Swaps in an antibody Fv designed against a Rib/alpha-like domain-containing protein

Target, from a Lactobacillales Rib/alpha-like domain-containing protein (residues unprefixed): DTYTGTQTEPGKNPSDPTSVTVPKTQADDFTPKGQDVPAKVGGTPKAEDGISNKGDLPSGTTYEWKDEPDTTTPGDKPATVVVTYPDGSKDEVPVTVKVTEPAKEDSVPP

Starting Fv (heavy chain H:, light chain L:, each numbered sequentially): VH: QVQLVQSGAEVKKPGSSVKVSCKASGGLDPKALISWVRQAPGQGLEWMGGIVLKFDYTNYAQKFQGRVTITADESTSTAYMELSSLRSEDTAVYYCARESGPYGPGSNGLAVWGQGTLVTVSS VL: AIRMTQSPSSVSASVGDRVTITCRASQGISNYFAWYQQKPGRAPKLLISTGSSLGSGVPSRFSGGGSGRGFTLTISSLQLEDFATYYCQQNNYYPPTFGQGTKVEIK

The two are predicted to dock like this:
């Protein structure tokens, strides 16, 4: 090769001089655990009751239903708790809302 | 784009077990619901159960409770469905499927499906 | 388990026709339902989820309607690629259950 003086510099290859780490979110660091949520027909169960380990999660964590559970009929209803951490990251935790008819023990005499 | 690739067809004898695998291309999202649905020849679709690995969630249709076990292995990006005590009426195509995005059960439908695994149970 | 009943069991129609398939639940399921298309030898494909949301890549000629116990899937102008079997699904109760299917045949 008799080429004078100009070579493609090796530095044109992109190099990976250091990996760029993406900071973990709180959703990456914490693992909320779902639990069954009892409800009566016509009730308004709280999303936070679907998370059994709330005490393990950061202060300031909020809980809401992804879609409000349908408590108009009895049965085992699929539901999702949206757990929102203080850093804005989220987990969507599957739970079951167990909707029952009021039993006679739940009745209040006049 | 996520694809679900299932293990190949199997022929089984009554009383045995089958374990079908479902590998997620690009990785198994541990927050995603993976469901198993079967379809007997000429018949409709039947949900068997589902798993969300990260949240320790499993749910099985009562019809299969005690015979079905659904697991997942994040390191191999693979979900599994094992059905024991096979009978001739268990002859079906078995599908794995997942909801779109990292949603739980309930509202989003099964957006991504594996190709299906035919399990034939005969003596 | 919640029984989902589709009608009709089959329909023959021409390209360009409007086709409506109905699905009735044995109990109220609010608007937690989905519709799937399945062609022979293939896995089902999600068409409509929760209420009337179209699945990814689904043409706008497909629409869903209804709530409570009665639901519809409408194909506003039938195309050759719409020859398939269609299934409804409820997801208001465990286990989710499917209708028995409606076969759409193109004349």
């Amino acid at each position: 090769d008799t080429y004078t003086g100009t070579q493609t510099e090796p530095g044109k290859n992109p190099s990976d001089p250091t990996s760029v780490t993406v900071p973990k979110t709180q959703a990456d660091d914490f693992t909320p655990k779902g639990q069954d949520v009892p409800a009566k027909v016509g009730g308004t169960p709280k999303a936070e009751d679907g998370i059994s380990n709330k005490g393990d999660l950061p202060s300031g964590t909020t809980y809401e239903w992804k879609d409000e559970p349908d408590t108009t009929t009895p049965g085992d209803k699929p539901a999702t708790v949206v757990v929102t951490y203080p850093d804005g990251s989220k987990d969507e935790v599957p739970v079951t809302v167990k909707v029952t008819e009021p039993a006679k023990e739940d009745s209040v005499p006049p | 784009q996520v694809q679900l690739v299932q293990s190949g067809a199997e022929v089984k004898k009554p009383g045995s077990s089958v374990k079908v695998s479902c590998k997620a291309s690009g990785g198994l999202d541990p927050k995603a619901l993976i469901s198993w649905v079967r379809q007997a020849p000429g018949q409709g679709l039947e949900w068997m159960g589902g798993i969300v690995l990260k949240f320790d969630y499993t749910n099985y249709a009562q019809k299969f409770q005690g015979r079905v076990t659904i697991t997942a292995d994040e390191s191999t990006s693979t979900a599994y469905m094992e059905l024991s005590s096979l009978r001739s009426e268990d002859t079906a195509v078995y599908y794995c499927a997942r909801e779109s995005g990292p949603y739980g059960p309930g509202s989003n439908g099964l957006a991504v499906w594996g190709q299906g695994t035919l399990v034939t149970v005969s003596s | 388990a919640i029984r989902m009943t589709q009608s009709p069991s089959s329909v023959s129609a021409s390209v360009g026709d409007r086709v409506t398939i109905t699905c009735r639940a044995s109990q109220g399921i609010s608007n937690y339902f989905a519709w799937y298309q399945q062609k022979p030898g293939r896995a089902p494909k999600l068409l409509i989820s929760t209420g009337s949301s179209l699945g990814s890549g689904v043409p706008s000629r497909f629409s869903g309607g209804g709530s409570g116990r009665g639901f519809t899937l409408t194909i506003s102008s039938l195309q050759l690629e719409d020859f398939a079997t269609y299934y409804c699904q409820q997801n208001n109760y465990y286990p989710p259950t499917f209708g028995q299917g409606t076969k759409v045949e193109i004349k």

The structures and all effects on binding are a prediction model's presumably reasonable guesses, and none was measured.

(1) With H:F55N, H:Y103M and H:P105T, computed binding went down sharply from the starting design, which remained the incumbent. H:Phe55 in CDR-H2 had lain against target Pro32 and the strand from Asp91 to Pro94. In CDR-H3, H:Pro105 had rested on Pro78, while H:Tyr103 had no stable partner. The variant could not be placed reliably. Losing the broad aromatic face at H:55 was a plausible cause, though the swaps were not separated.

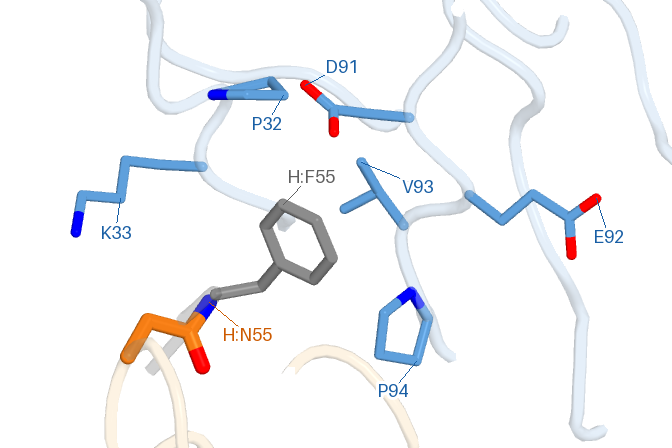
H:F55N overlaid on the earlier pose near Pro32 and Asp91 to Pro94, with the old side chain gray, the new one orange and target residues blue. Here and below, any dashes link polar atoms that lie close in one sampled model; the text counts only contacts that most of the models share.

(2) The variant carrying H:D56N, L:N91T and L:N92S was inferior by the score. In CDR-L3, L:Asn92 had hydrogen-bonded to Asp70, whereas the shorter serine only grazed Pro78. The threonine at L:91 lost a faint touch on Pro78, and H:56 in CDR-H2 stayed at the fringe of Lys33. H:Tyr57 gained contacts with Val95 and Thr96 as L:Tyr94 left Thr96. The missing Asp70 bond may have outweighed that gain.

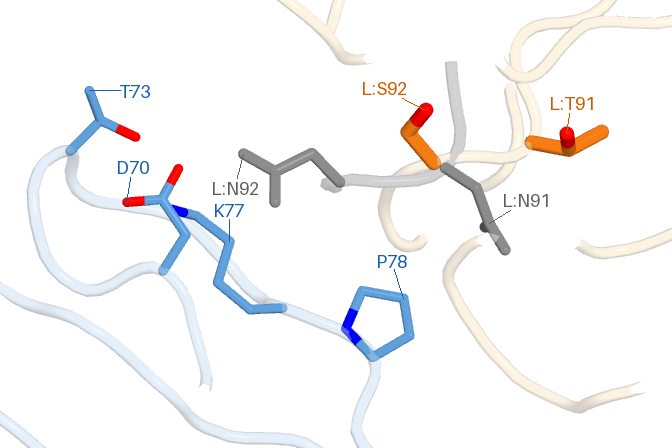
L:N92S and L:N91T with Asp70, Thr73, Lys77 and Pro78.

(3) Together, H:Y57M, L:N92T and L:Y94Q were strongly disfavored by the calculation. All replaced interface residues: H:Tyr57 in CDR-H2 had leaned on Pro94, and L:Asn92 had bonded to Asp70. L:Tyr94 in CDR-L3 had made a backbone-to-backbone hydrogen bond with Asp76 while covering Asp76, Lys77, Pro78 and Thr96. No dependable pose remained, and the blame could not be divided.

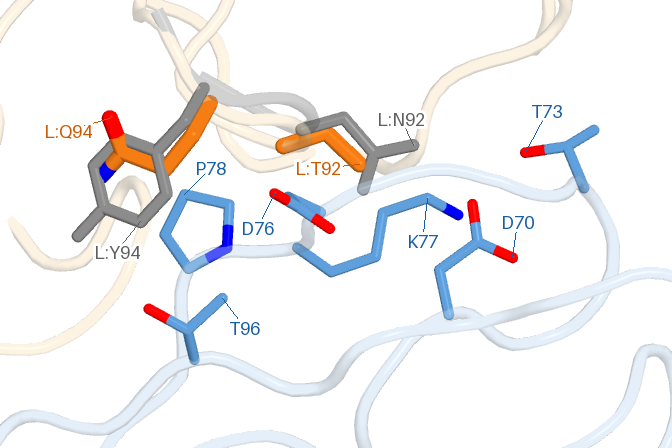
L:Y94Q and L:N92T overlaid on the earlier pose near Asp70, Asp76, Pro78 and Thr96.

(4) The single swap L:Y94D made the Fv much less likely to bind, by the model, and left its placement uncertain. Aspartate can still offer a backbone hydrogen bond, which points to the side chain as the problem. It probably covered too little of Pro78 and Thr96, and it would bring a negative charge close to Asp76.

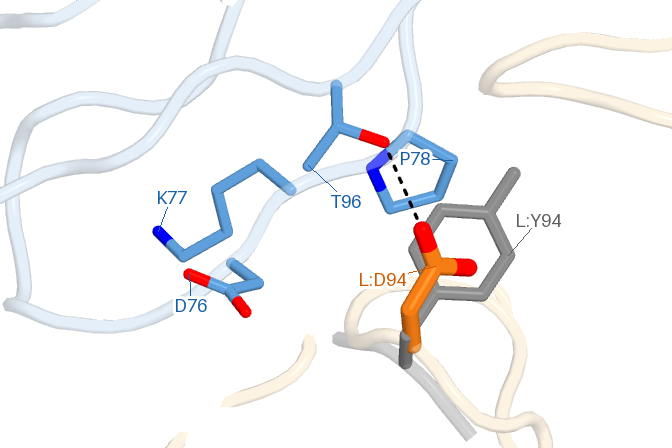
L:Y94D with Asp76, Lys77, Pro78 and Thr96.

(5) For H:F55K, H:Y57G and H:N108D, the predicted effect was strongly negative. The CDR-H2 swaps removed both rings from around Pro94, leaving a flexible, charged chain at one position and no side chain at the other. H:Asn108 in CDR-H3 had made no lasting contact. The model found no convincing pose, perhaps because so much nonpolar contact vanished at once.

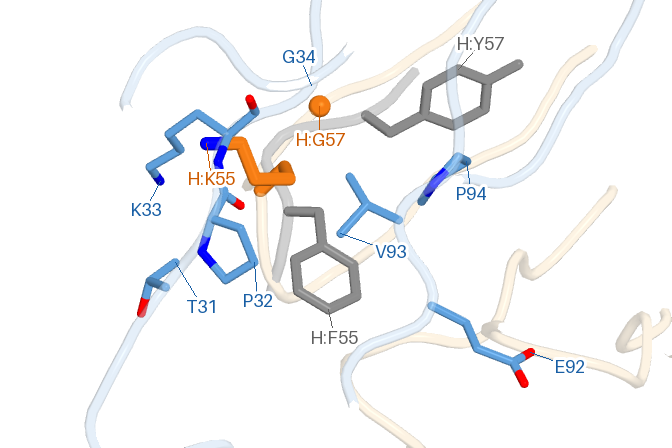
H:F55K and H:Y57G overlaid on the earlier pose near Pro32, Glu92, Val93 and Pro94.

(6) Computed binding held about level with H:Y57D, H:Y103L and L:I29V, so the incumbent stayed. Aspartate at H:57 still lay against Pro94, and leucine at H:103 was as unengaged as the tyrosine. In CDR-L1, valine gave up the light touch of L:Ile29 on Asp70, and elsewhere H:Pro105 left Pro78. At this stage, the H:57 ring appeared dispensable.

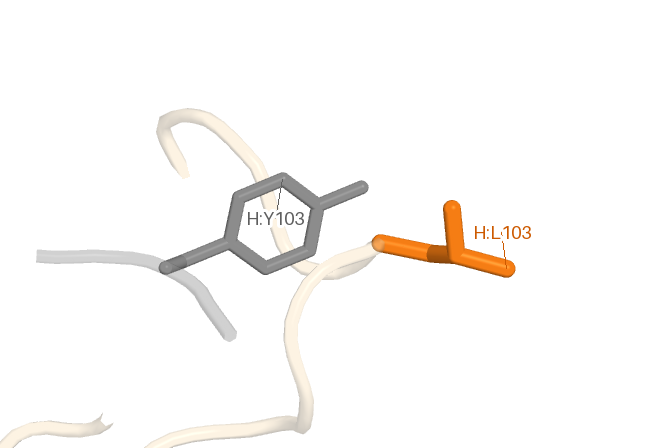
H:Y103L, with the old binder overlaid on the new pose and no target residue near enough to draw.

(7) The pair H:K54I and H:S107H was far inferior by the score. H:Lys54 in CDR-H2 had formed a salt bridge with Asp91 and a hydrogen bond to the Ala27 backbone, neither of which an isoleucine side chain can make. H:Ser107 in CDR-H3 had no regular partner. The pose became unreliable, plausibly through loss of the lysine, although the bulkier histidine could have contributed.

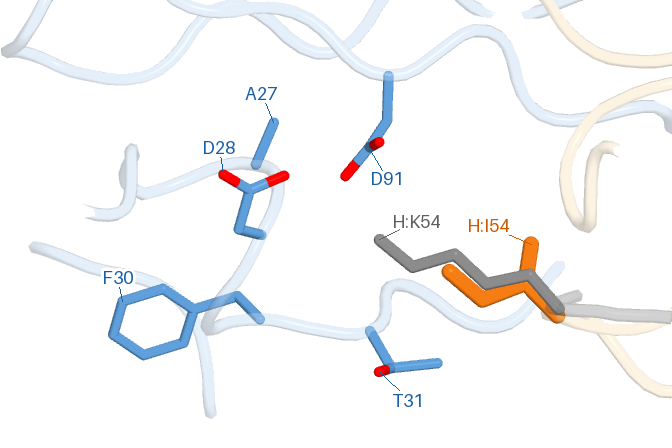
H:K54I overlaid on the earlier pose near Ala27, Asp28 and Asp91.

(8) On its own, L:Y94P drove computed binding far down, and no trustworthy pose emerged. Proline lacks a backbone NH and restricts the shape of a loop, so it may have upset the main-chain pairing with Asp76. It also offered much less surface than tyrosine to Pro78 and Thr96.

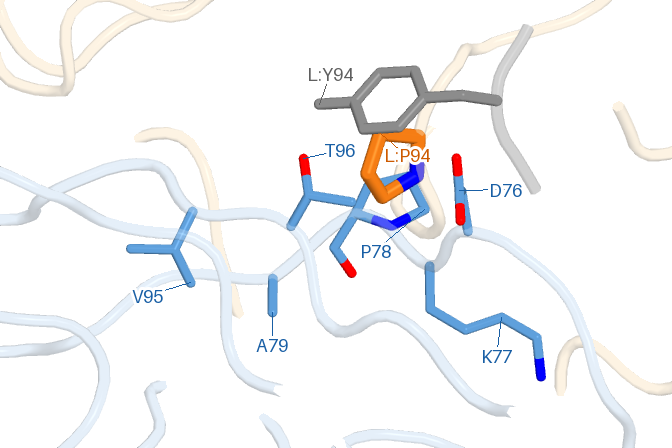
L:Y94P overlaid on the earlier pose near Asp76, Lys77, Pro78 and Thr96.

(9) L:Y93D was favored by the calculation and became the incumbent. This CDR-L3 tyrosine had hydrogen-bonded to Thr73 and rested against Gly75 and Lys77. Aspartate stayed against Lys77 and formed a salt bridge with it, suggesting that a matching charge was worth more here than a ring. H:Tyr57 also reached Val95 and hydrogen-bonded to Thr96, while L:Tyr94 left Thr96 and H:Lys31 in CDR-H1 lost its salt bridge to Asp91.

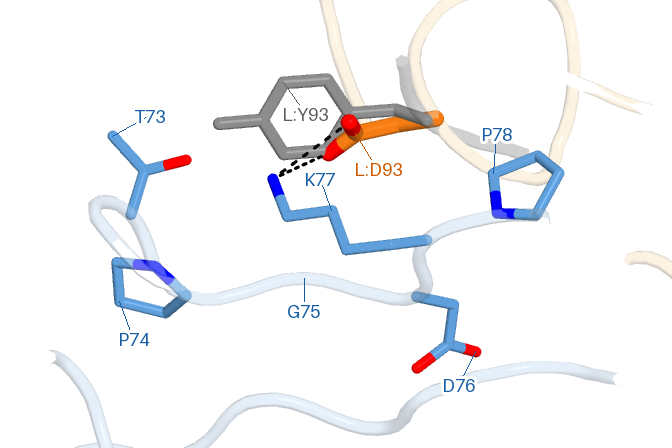
L:Y93D with Thr73, Gly75 and Lys77.

(10) The predicted effect of L:Y94W was roughly neutral, and the swap was not kept. In the incumbent, L:Tyr94 held the Asp76 backbone bond and lay on Pro78. Tryptophan preserved both, spread onto Asp76 and Thr96, and hydrogen-bonded to Thr96, while H:Phe55 slipped off Pro32. The site evidently had room for a larger aromatic, but extra contact brought no clear gain.

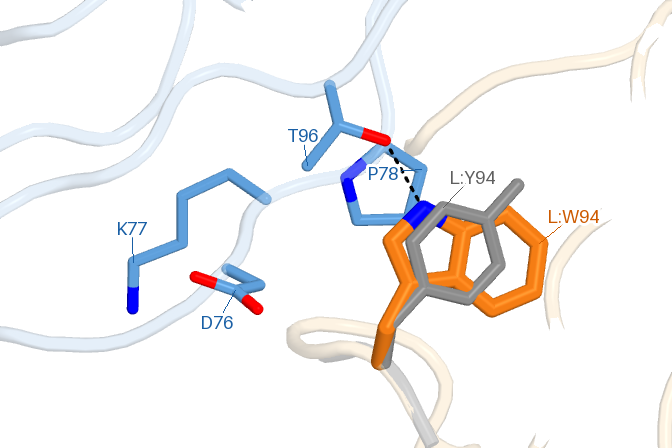
L:Y94W with Asp76, Lys77, Pro78 and Thr96.

(11) With H:F55H, the Fv was about as likely to bind as before, by the model, and the incumbent stood. Histidine kept a flat ring against Pro32, Val93 and Pro94. It gave up phenylalanine's close fit to Asp91 and Glu92 but hydrogen-bonded to the backbones of Pro32 and Glu92, apparently an even trade.

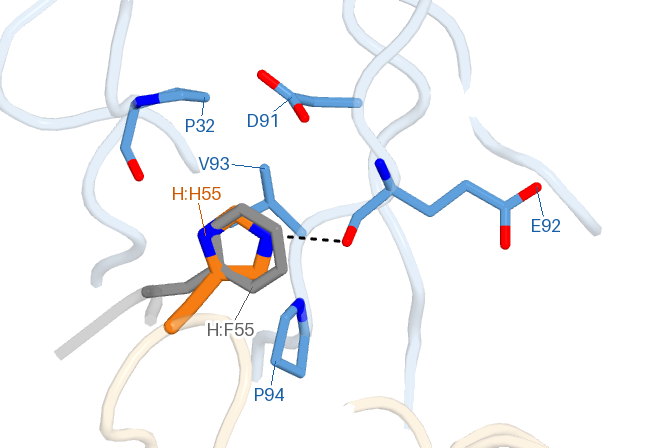
H:F55H with Pro32 and Asp91 to Pro94.

(12) Combining L:Q27Y with L:Y94D gave a variant inferior by the score. In CDR-L1, L:Gln27 had brushed Thr73 and Lys77, and tyrosine merely brushed Pro74. This time L:Asp94 retained the Asp76 backbone bond and the Pro78 contact, but H:Tyr57 lost Val95 and Thr96. The drop was milder than in variant 4, possibly because the L:Asp93 salt bridge steadied the loop.

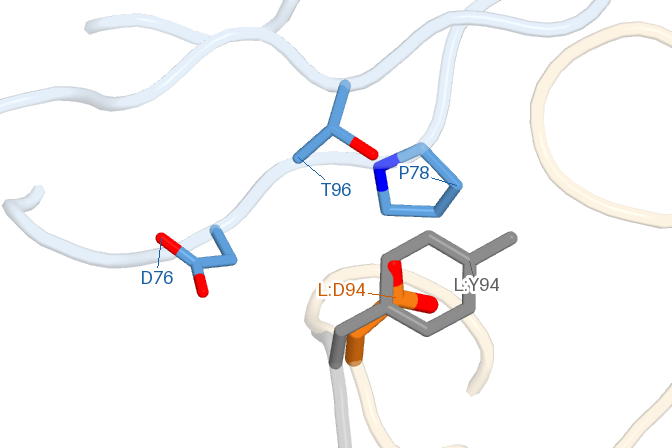
L:Y94D with Asp76, Pro78 and Thr96.

(13) Computed binding went up with H:F55H, L:N91Q and L:Y94W, and this variant became the incumbent. H:His55 bonded to the Glu92 backbone and lay against Val93 and Pro94. L:Trp94 kept the Asp76 backbone bond and covered Asp76 and Pro78, while L:Gln91, like the asparagine, only skimmed Pro78. L:Gln27 gained a bond to the Pro74 backbone, but H:Lys54 lost its Asp91 salt bridge and H:Pro105 left Pro78. Both ring swaps had been neutral alone, so the gain may have come from their combination or from the glutamine; the contacts did not settle which.

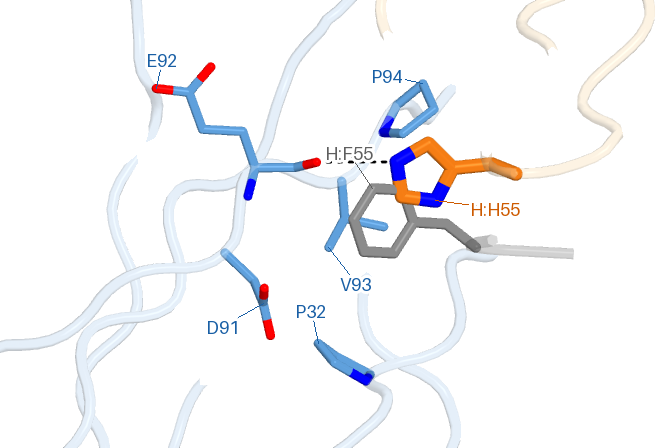
H:F55H with Pro32, Glu92, Val93 and Pro94.

(14) The calculation strongly disfavored H:Y57D, H:N59D and H:Y103K, and gave no reliable pose. In this incumbent, H:Tyr57 engaged Pro94, Val95 and Thr96, H:Asn59 in CDR-H2 grazed Thr96, and H:Tyr103 had settled against Pro78 and Pro94. The swaps thus put charges beside an uncharged patch. H:Y57D had been tolerated in variant 6, so either the tyrosine now mattered more or the accompanying swaps did the harm.

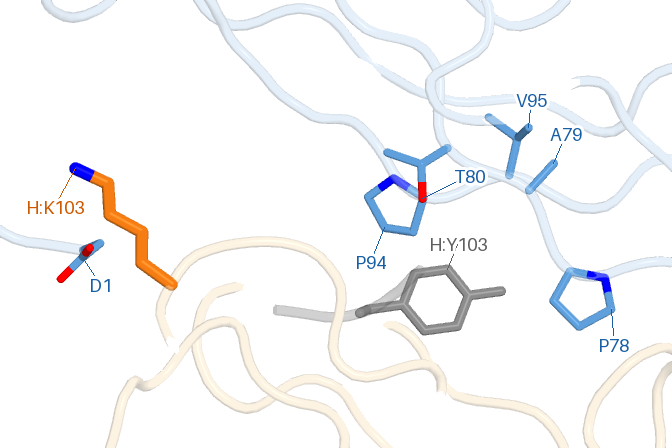
H:Y103K overlaid on the earlier pose near Pro78, Thr80 and Pro94.

(15) For H:Y103G with H:G104S, the predicted effect was positive, making this the incumbent. Glycine at H:103 surrendered the contacts with Pro78 and Pro94 and only grazed Lys66. Next door in CDR-H3, H:Gly104 had scarcely reached Thr80, whereas serine nestled against Pro78 and Ala79 and hydrogen-bonded to both the backbone and side chain of Thr80. Removing the ring may have let the loop bring this small hydroxyl up to the strand, but neither swap was tested alone.

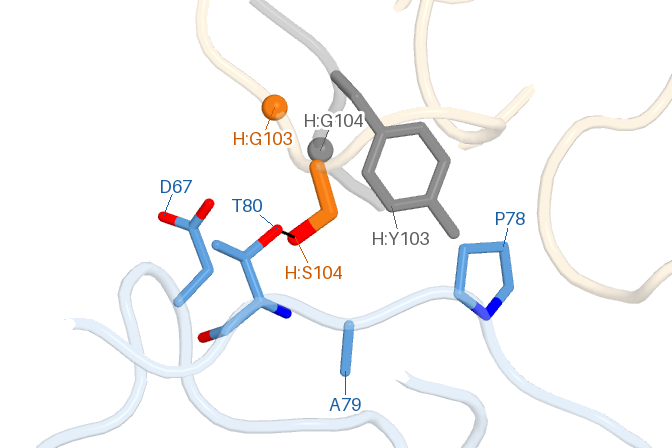
H:Y103G and H:G104S near Pro78, Ala79 and Thr80, with the old binder overlaid on the new pose.

(16) H:Y57R, H:P102D and H:P105S left the Fv far less likely to bind, by the model, with its position unresolved. H:Tyr57 had spanned Pro94 to Thr96, H:Pro105 now sat on Pro94, and H:Pro102 in CDR-H3 lightly touched Lys66. Replacing both prolines could have loosened that loop, and arginine may have suited the uncharged strand poorly.

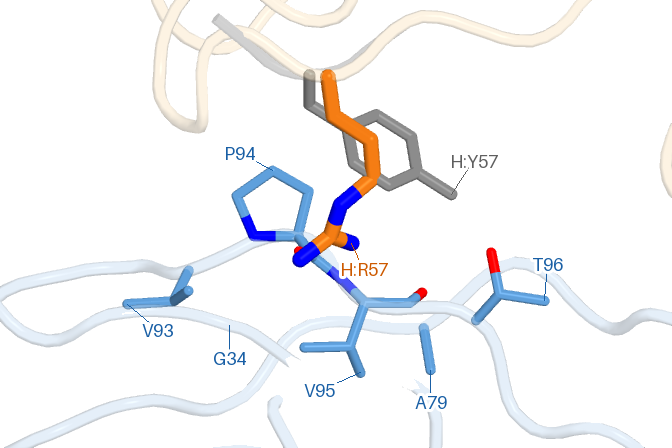
H:Y57R overlaid on the earlier pose near Pro94, Val95 and Thr96.

(17) By the score, H:G101I was markedly inferior. This CDR-H3 glycine had no persistent contact, while isoleucine reached Thr80, and H:Lys54 regained its Asp91 salt bridge. These added contacts did not explain the drop. A branched side chain may have strained a loop that relied on glycine's backbone freedom.

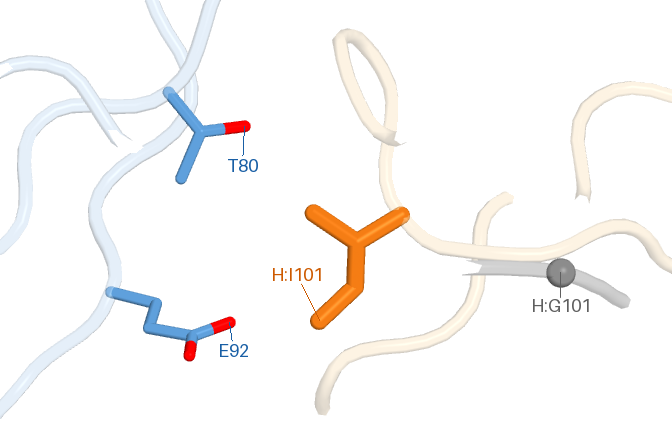
H:G101I near Thr80 and Glu92, with the old binder overlaid on the new pose.

(18) Computed binding went down steeply with H:G106D. This CDR-H3 glycine had only just reached Pro78, and with aspartate the model could not settle on a pose. A charged side chain may have crowded the nonpolar proline or distorted the turn carrying H:Ser104.

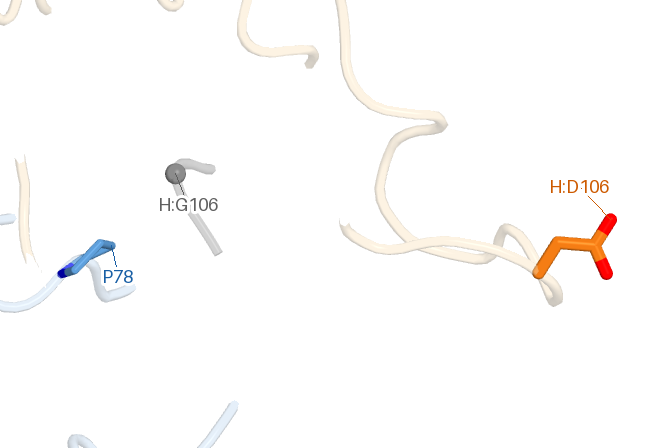
H:G106D overlaid on the earlier pose beside Pro78.

The best design was variant 15, which carried H:F55H, H:Y103G, H:G104S, L:N91Q, L:Y93D and L:Y94W. It was far superior to the start by the score, and its interface was predicted with confidence.

Final sequence: VH: QVQLVQSGAEVKKPGSSVKVSCKASGGLDPKALISWVRQAPGQGLEWMGGIVLKHDYTNYAQKFQGRVTITADESTSTAYMELSSLRSEDTAVYYCARESGPGSPGSNGLAVWGQGTLVTVSS VL: AIRMTQSPSSVSASVGDRVTITCRASQGISNYFAWYQQKPGRAPKLLISTGSSLGSGVPSRFSGGGSGRGFTLTISSLQLEDFATYYCQQQNDWPPTFGQGTKVEIK

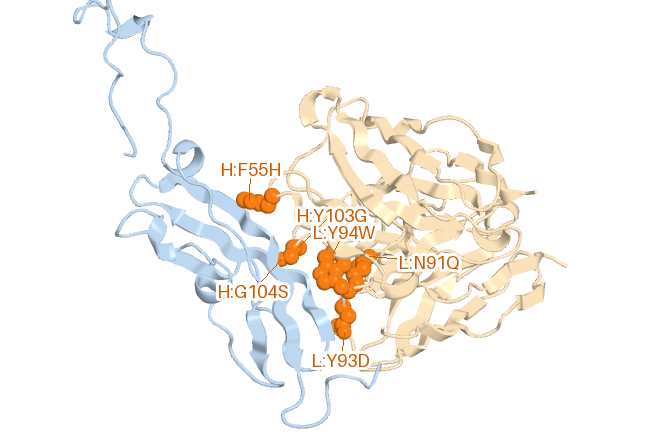
The whole final complex, with the target pale blue, the binder pale orange and side chains differing from the start as orange spheres.

The predictions favored a binder that covered two target strands, Gly75 to Thr80 and Asp91 to Thr96. On the first, they favored an acid at L:93 facing Lys77, a large aromatic at L:94 over Pro78 with its backbone paired to Asp76, and serine at H:104 bonding to Thr80, alongside glycine at H:103. L:Asn92 and L:Gln27 added hydrogen bonds to nearby Asp70 and Pro74. On the second, Pro94 was the hub, surrounded by H:Val52, H:Pro105, a phenylalanine or histidine ring at H:55, and H:Tyr57, whose reach extended to Thr96.

The predictions argued against aspartate or proline at L:94, isoleucine at H:101 and aspartate at H:106, so those CDR-H3 glycines are best kept. Less certainly, because other swaps came along, they disfavored removing H:Lys54, L:Asn92, the H:55 ring or the CDR-H3 prolines, and piling charges around Pro94.